The target is the tail terminator protein.

Target sequence: MSWPDIEKALTKAHREDTGVQTGTKVPDNVETLQKFVRISRGPGSDDMITDSPTVDVECFSTDYGTAAALAEAVRQWFHALNGRKVNGVLVDRVRTAVAPAWVDYRNPGTNRFVASYALEHRQSD

Starting minibinder, 85 residues: SEAERRQLRRLGISDEDRRAIRRPRKMPPKQFRRLVRIFRRHAPRNSPAIRQMERAYRRAQGGSRAQIRALQFFFQHLLESLADQ

Folding the sequences together gives this model.
């Protein structure tokens, strides 16, 4: 899976499946959004040799409880990808690499939960 | 960005510190503890995430790839949180 393609494929699939505004970049107006999800390539995922690329997920809300619930819903959505084709590539297994954790965002009225998921595919046809 | 680097320098996080975060397992304990104090001073709201990073640092010394990745993940997000202040 190429990294630019995986980010676009996951954001599209998540948006279509859930109806939640999802992108690879945080919009300028995020502090006005009740829900927003950012999916991006995780740190150290430039290792093209590994079968387990990671993606970072940031879940935003103006409400702390809503952000926490959204982060858990996204975690469940990622784990449901097991056995599903994303951008023509079969996702063999999903693991939670880092469970959702609150990390301060620059806009004080915006709550952000950050998480990391490892996506595995097998070398098979 | 240059503005983010300037902000980090104002908080006491040098460019050498930023480069060391790319390989945080190899970071000397004194340097790591100093950076943790900076994170706690300027973003105390992140104390739970900072504690998770400290656990990951200790466990990464045993060579676990999962803990090294968790350490990199938390360092990145905590650093970005400070740079954006």
């Amino acid at each position: 899976m190429s990294w630019p393609d995986i980010e676009k494929a996951l954001t599209k699939a998540h948006r279509e499946d859930t109806g939640v505004q999802t992108g690879t970049k945080v919009p300028d107006n995020v502090e006005t959004l009740q829900k927003f999800v950012r999916i991006s390539r995780g740190p150290g995922s430039d290792d093209m040799i590994t079968d387990s690329p990671t993606v970072d997920v940031e879940c935003f809300s103006t409400d702390y409880g809503t952000a926490a619930a959204l982060a858990e819903a996204v975690r469940q959505w990622f784990h449901a990808l097991n056995g599903r084709k994303v951008n023509g590539v079969l996702v063999d297994r999903v693991r939670t690499a880092v469970a959702p954790a609150w990390v301060d965002y620059r806009n004080p009225g915006t709550n952000r939960f950050v998480a990391s998921y490892a996506l595995e595919h097998r070398q098979s046809d | 960005s240059e503005a983010e680097r300037r902000q980090l320098r104002r908080l006491g996080i040098s460019d050498e510190d930023r480069r060391a975060i790319r390989r945080p397992r190899k970071m000397p304990p004194k340097q790591f503890r100093r950076l943790v104090r900076i994170f706690r001073r300027h973003a105390p709201r992140n104390s739970p995430a900072i504690r998770q990073m400290e656990r990951a640092y200790r466990r990464a010394q045993g060579g676990s790839r999962a803990q090294i990745r968790a350490l990199q993940f938390f360092f990145q997000h905590l650093l970005e949180s400070l740079a954006d202040q």

All structures and effects on binding described here are computed by a prediction model, and none is measured at the bench.

Design 1 makes the change F74V in the binder's fifth helix, where F74 rests against target V98 and A101. Predicted affinity decreases, and the start remains the running best. The model finds no reliable placement for the variant. Valine may be too short to cover this hydrophobic patch, and its β-branching suits a helix poorly.

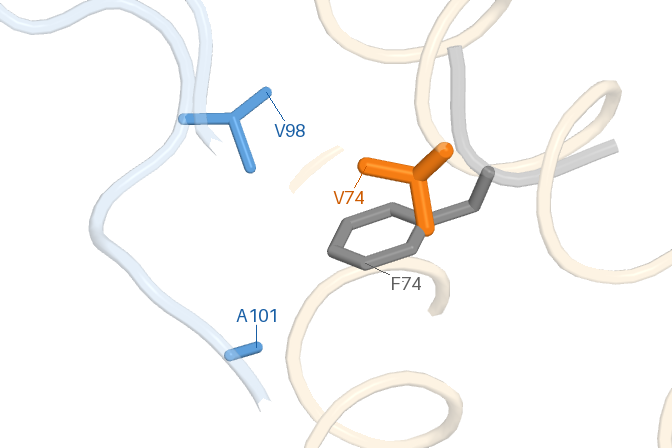
F74V beside target V98 and A101, with the old side chain gray, the new one orange and target residues blue. Throughout, dashed lines are the polar contacts of just the one model drawn; the text counts only contacts that most of the models share.

Design 2 combines A49V and S81W. A49, in helix 4, grazes target W102 and V103, while S81, in helix 5, hydrogen-bonds to the backbone of target D104. By the model, this variant is far less likely to bind. No dependable pose emerges. Tryptophan removes the serine hydroxyl and may crowd the target loop, though either change could be responsible.

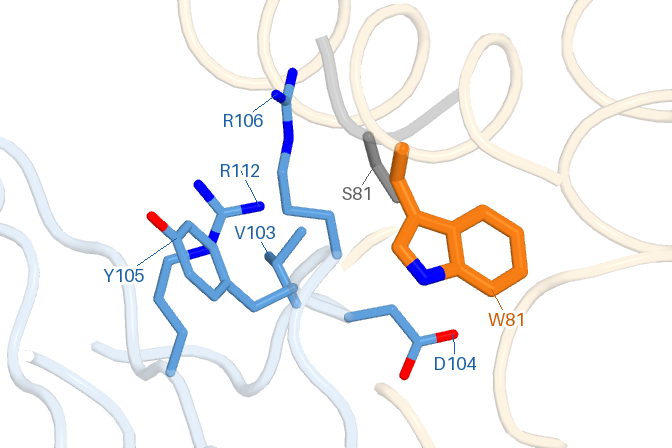
S81W near target V103, D104 and R106.

Design 3 carries R45N, F73L and F74Y. Binder loop residue R45 lies against target W102 and forms a salt bridge with D104. F73 covers target D56, V98, V114, A115 and S116, and F74 meets target V98 and A101. Predicted affinity decreases sharply. With no trustworthy complex to inspect, the lost charge and the two altered rings all remain suspects.

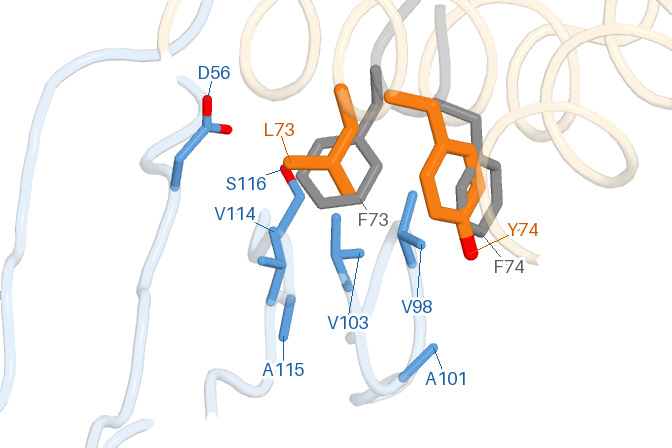
F73L and F74Y with target D56, V98, A101 and V114.

Design 4 has the single change H77L. In helix 5, H77 hydrogen-bonds to target D56 and contacts E58 and V114. The modelled interface improves, making this the running best. L77 keeps only target V114, suggesting that nonpolar packing here is worth more than the polar bond. Nearby contacts also shift: binder N46 gains a hydrogen bond to target D104, binder Q52 reaches target V98, and binder F73 gives up some packing.

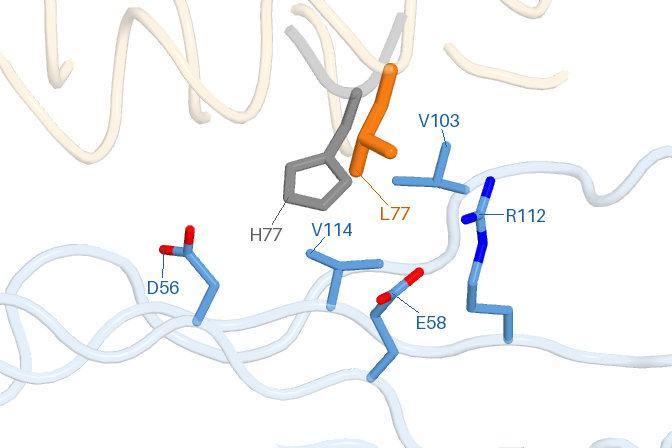
H77L among target D56, E58 and V114.

Design 5 adds S14T and F74L. S14 sits in a loop with no lasting target contact, and F74 now touches target V98 and V114. Predicted affinity increases, and both changes carry forward. L74 rests on target V98 while T14 stays off the interface. F74L is the likelier contributor, perhaps as a more compact fit, but it is not tested alone.

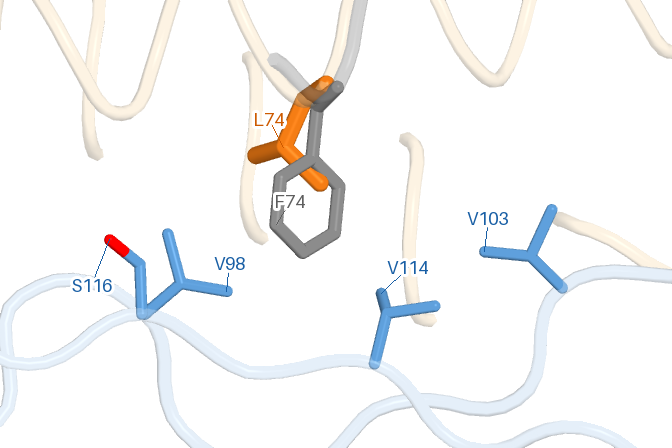
F74L near target V98 and V114.

Design 6 brings S47A, R69F and L77M. S47 has no steady partner. R69 lies along target P43 and T54 and hydrogen-bonds to the target S52 backbone, and L77 touches target V114. Predicted affinity is essentially unchanged, so design 5 remains the running best. F69 covers target P43, G44 and T54, and M77 meets target E58 and V114. The added packing may offset hydrogen bonds lost here and at target D104.

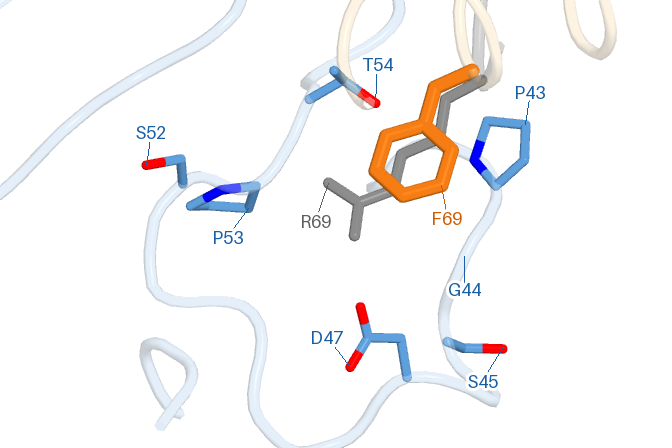
R69F with target P43, G44, S52 and T54.

Design 7 introduces P48R in helix 4, with R69H and Q72R in helix 5. P48 only brushes target A101, Q72 skims target P43, and R69 contacts target P43, S52 and T54. The model rates it more likely to bind, and it becomes the running best. R48 settles against target A101. H69 and R72 both hydrogen-bond to the backbone of target G44, and the histidine also touches target T54 and bonds to D56. Turning marginal contacts into firmer ones plausibly helps, though no single change can be credited.

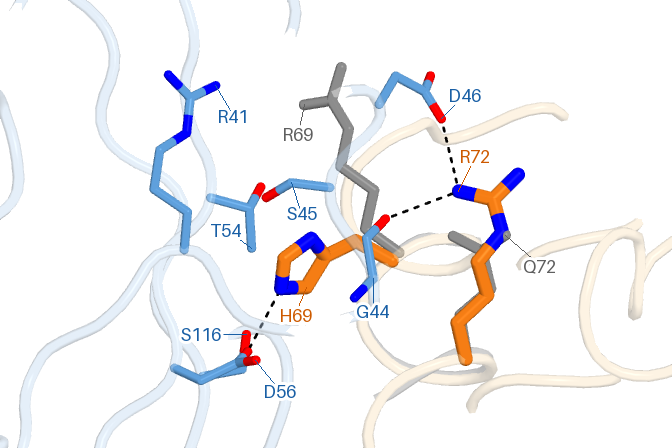
R69H and Q72R beside target G44, T54 and D56.

Design 8 pairs A49L with Q76Y. A49 lightly touches target A101, W102 and V103, and Q76 leans on target P43. The modelled interface deteriorates. L49 now contacts target V103, Y76 retains target P43, and binder E80 gains a salt bridge to target R112. These contacts do not explain the decline.

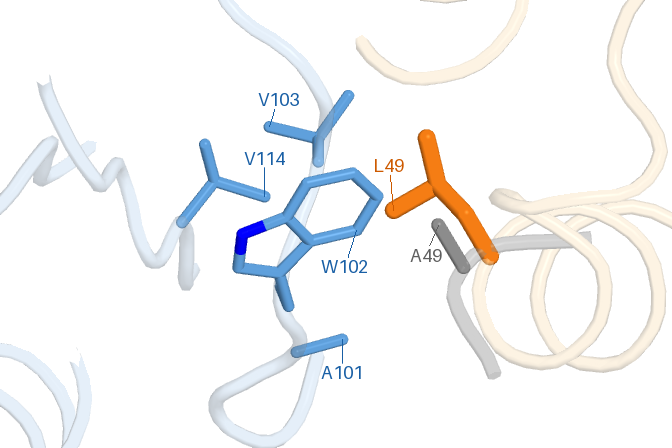
A49L near target A101, W102 and V103.

Design 9 applies R48Q and A49R to design 7, where R48 contacts target A101 and A49 grazes the same target loop. There is a large decrease in predicted affinity. The binder cannot be placed with confidence. Arginine may be too bulky for position 49, although losing R48 could also matter.

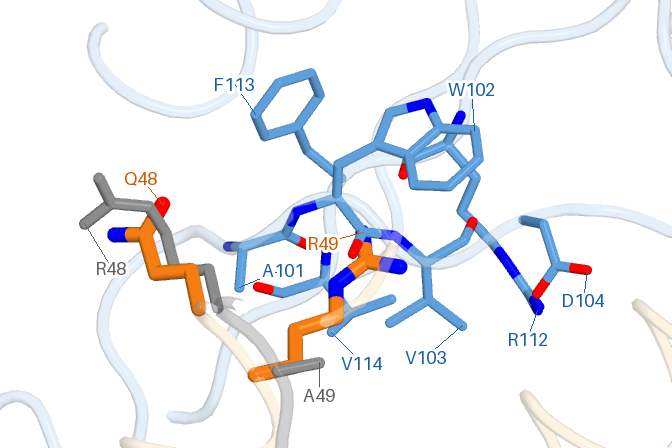
R48Q and A49R overlaid on the earlier design's pose, near target A101, W102 and V103.

Design 10 tries L74P at the leucine facing target V98. Binding becomes less likely, by the model. P74 still touches that valine, but R48 loses target A101 and H69 loses its bond to target D56. Proline lacks a backbone NH and may distort helix 5.

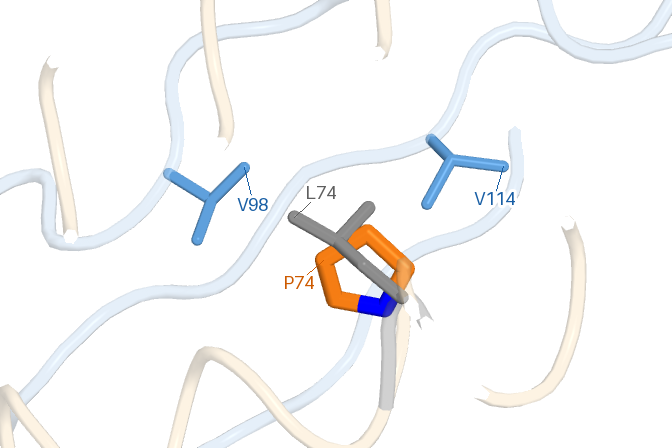
L74P with target V98 and V114.

Design 11 groups N46D, H69R and A70K. Binder loop residue N46 contacts target V103 and hydrogen-bonds to the backbone and side chain of D104. H69 engages target G44, T54 and D56, and A70 just reaches target A97 and V98. Predicted affinity decreases steeply, and no convincing pose remains. Since earlier designs accommodate R69, likelier causes are repulsion between the new aspartate and target D104, or lysine crowding a nonpolar patch.

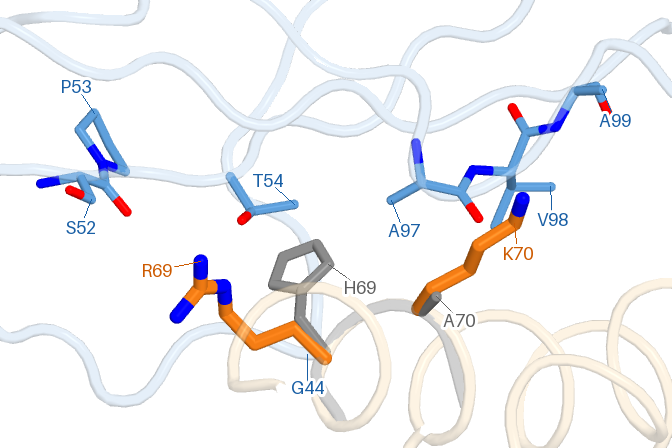
H69R and A70K superimposed on the earlier design's pose, with target G44, T54, A97 and V98.

Design 12 contains Q52I, F73N and L77N. Binder Q52 touches target V98, F73 lies over target D56 and V114, and L77 shares that valine. The modelled interface deteriorates greatly. I52 shifts to target A101, N73 hydrogen-bonds to target D56, and N77 to target R112. The new polar bonds apparently cannot replace hydrophobic cover over the target's strands.

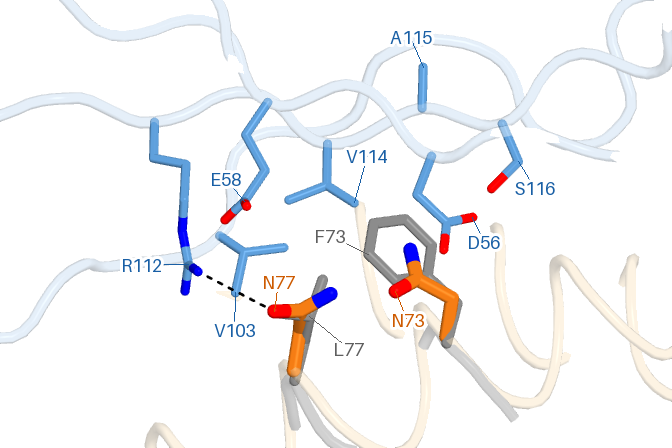
F73N and L77N among target D56, R112 and V114.

Design 13 joins N46T to F73V. N46 holds target V103 and D104, while F73 spans target D56 and V114. By the model, binding is much less likely. The complex is too uncertain to give contacts, but the changes may weaken the loop and strand attachments together.

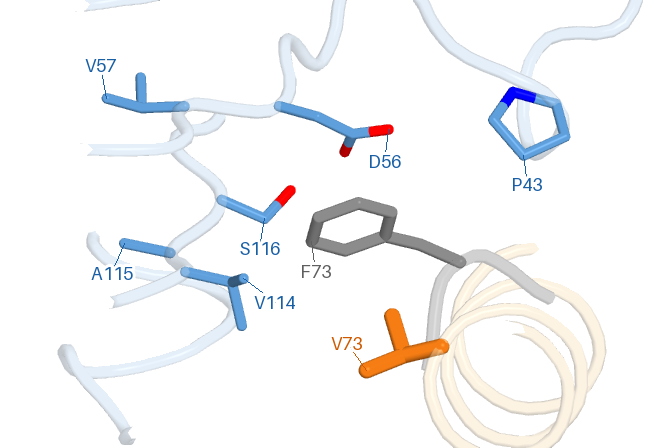
F73V laid over the earlier design's pose, near target D56 and V114.

Design 14 makes only L74Y, replacing the leucine against target V98. Predicted affinity decreases substantially. Y74 keeps that contact, so lost packing is no evident explanation. A larger ring with a polar hydroxyl may fit this nonpolar site poorly.

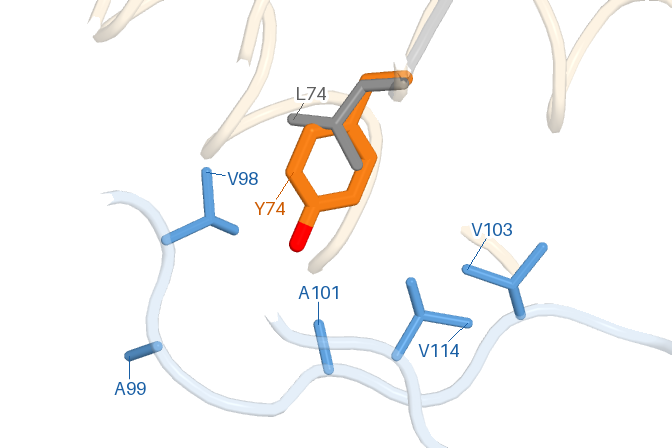
L74Y beside target V98, A101 and V114.

Design 15 places R45W in the binder loop, where R45 rests on target W102. The modelled interface holds about level, and the change is not kept. W45 contacts target W102 and D104, hydrogen-bonding to the latter. A positive charge therefore seems dispensable here.

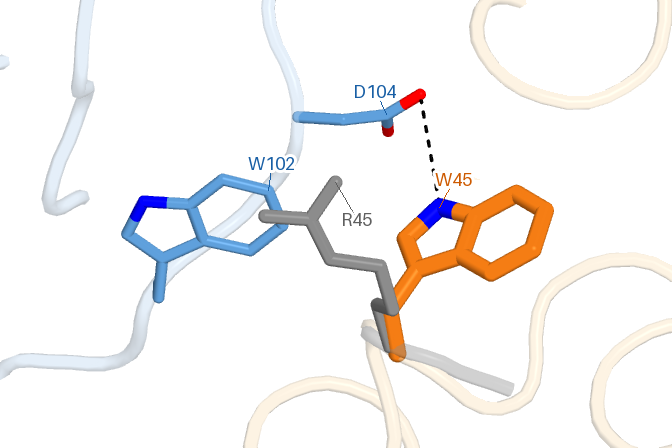
R45W with target W102 and D104.

Design 16 combines the reversions H69R and R72Q with L77Y. H69 and R72 both bond to target G44, the histidine also meets target T54 and D56, and L77 contacts target V114. Predicted affinity decreases. R69 keeps only target T54, Q72 has no stable contact, and Y77 bonds to target E58 while touching R112 and V114. The cost may come from the lost bonds or from putting a polar ring back at position 77.

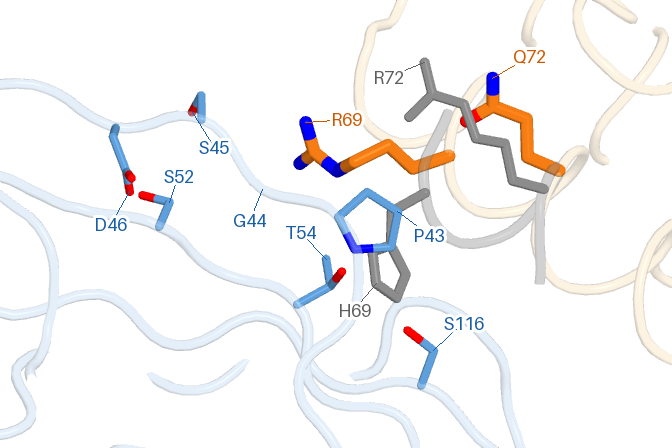
H69R and R72Q near target P43, G44 and T54.

Design 17 makes H69N and R72P, again replacing the pair bonded to the target G44 backbone. The model finds it about as likely to bind as design 7, which stays the running best. N69 merely touches target G44, and P72 brushes target P43. The pair's hydrogen bonds vanish without clear cost, suggesting that they are not essential.

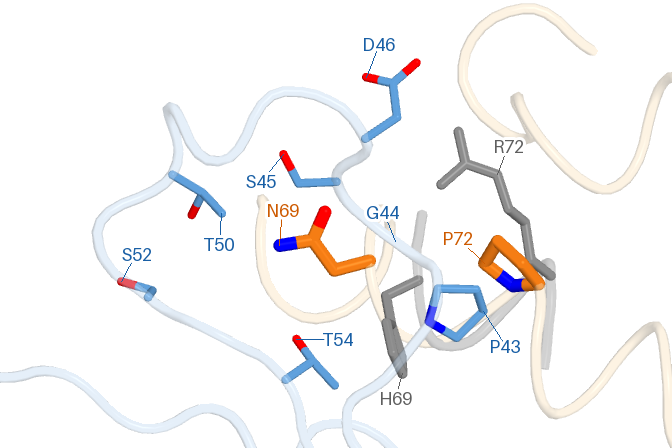
H69N and R72P beside target P43, G44 and T54.

Design 18 tests F73V alone, at the ring covering target D56 and V114. The modelled interface deteriorates severely. V73 scarcely reaches target D56 and loses V114, so the ring's reach appears necessary. This change could by itself account for the outcome of design 13.

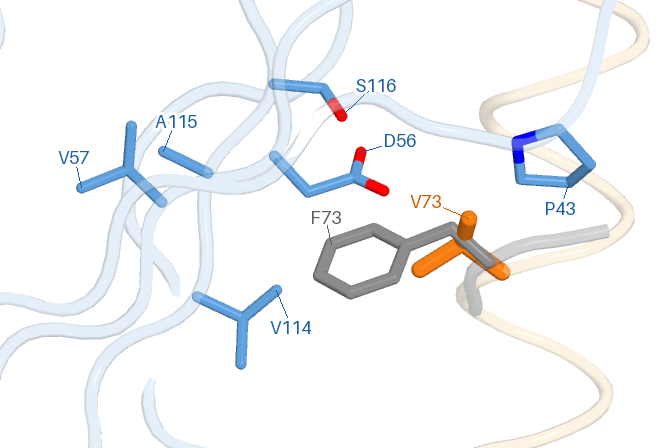
F73V with target D56, V114 and S116.

The overall best is design 7, carrying S14T, P48R, R69H, Q72R, F74L and H77L. Its interface is modelled with confidence, and its predicted affinity is far above that of the start.

Its sequence: SEAERRQLRRLGITDEDRRAIRRPRKMPPKQFRRLVRIFRRHAPRNSRAIRQMERAYRRAQGGSRAQIHALRFLFQLLLESLADQ

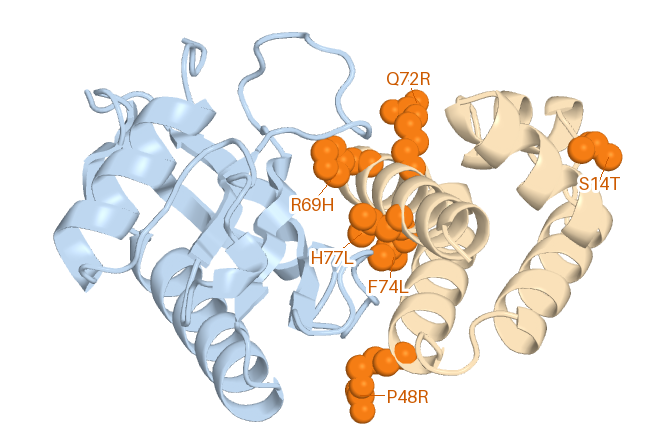
The whole final complex, with the target pale blue, the binder pale orange and side chains that differ from the start as orange spheres.

Against this target, the predictions favor a helix that presents a hydrophobic face to the strands around target D56, V98 and V114. Binder position 73 does best with phenylalanine, and positions 74 and 77 with leucine. Alongside this core, binder N46 and S81 supply neutral hydrogen-bonding groups to target D104, R48 rests on target A101, and binder position 49 stays small, although the evidence for these comes only from combined changes. Binder positions 45, 69 and 72 accept more variety.

The predictions disfavor shrinking binder F73 or putting valine, proline or tyrosine at 74. Less certainly, they disfavor polar residues at 77, bulk at 49 or 81, and an acid facing target D104. Extra hydrogen bonds or salt bridges do not appear to make up for a poorly fitted hydrophobic core.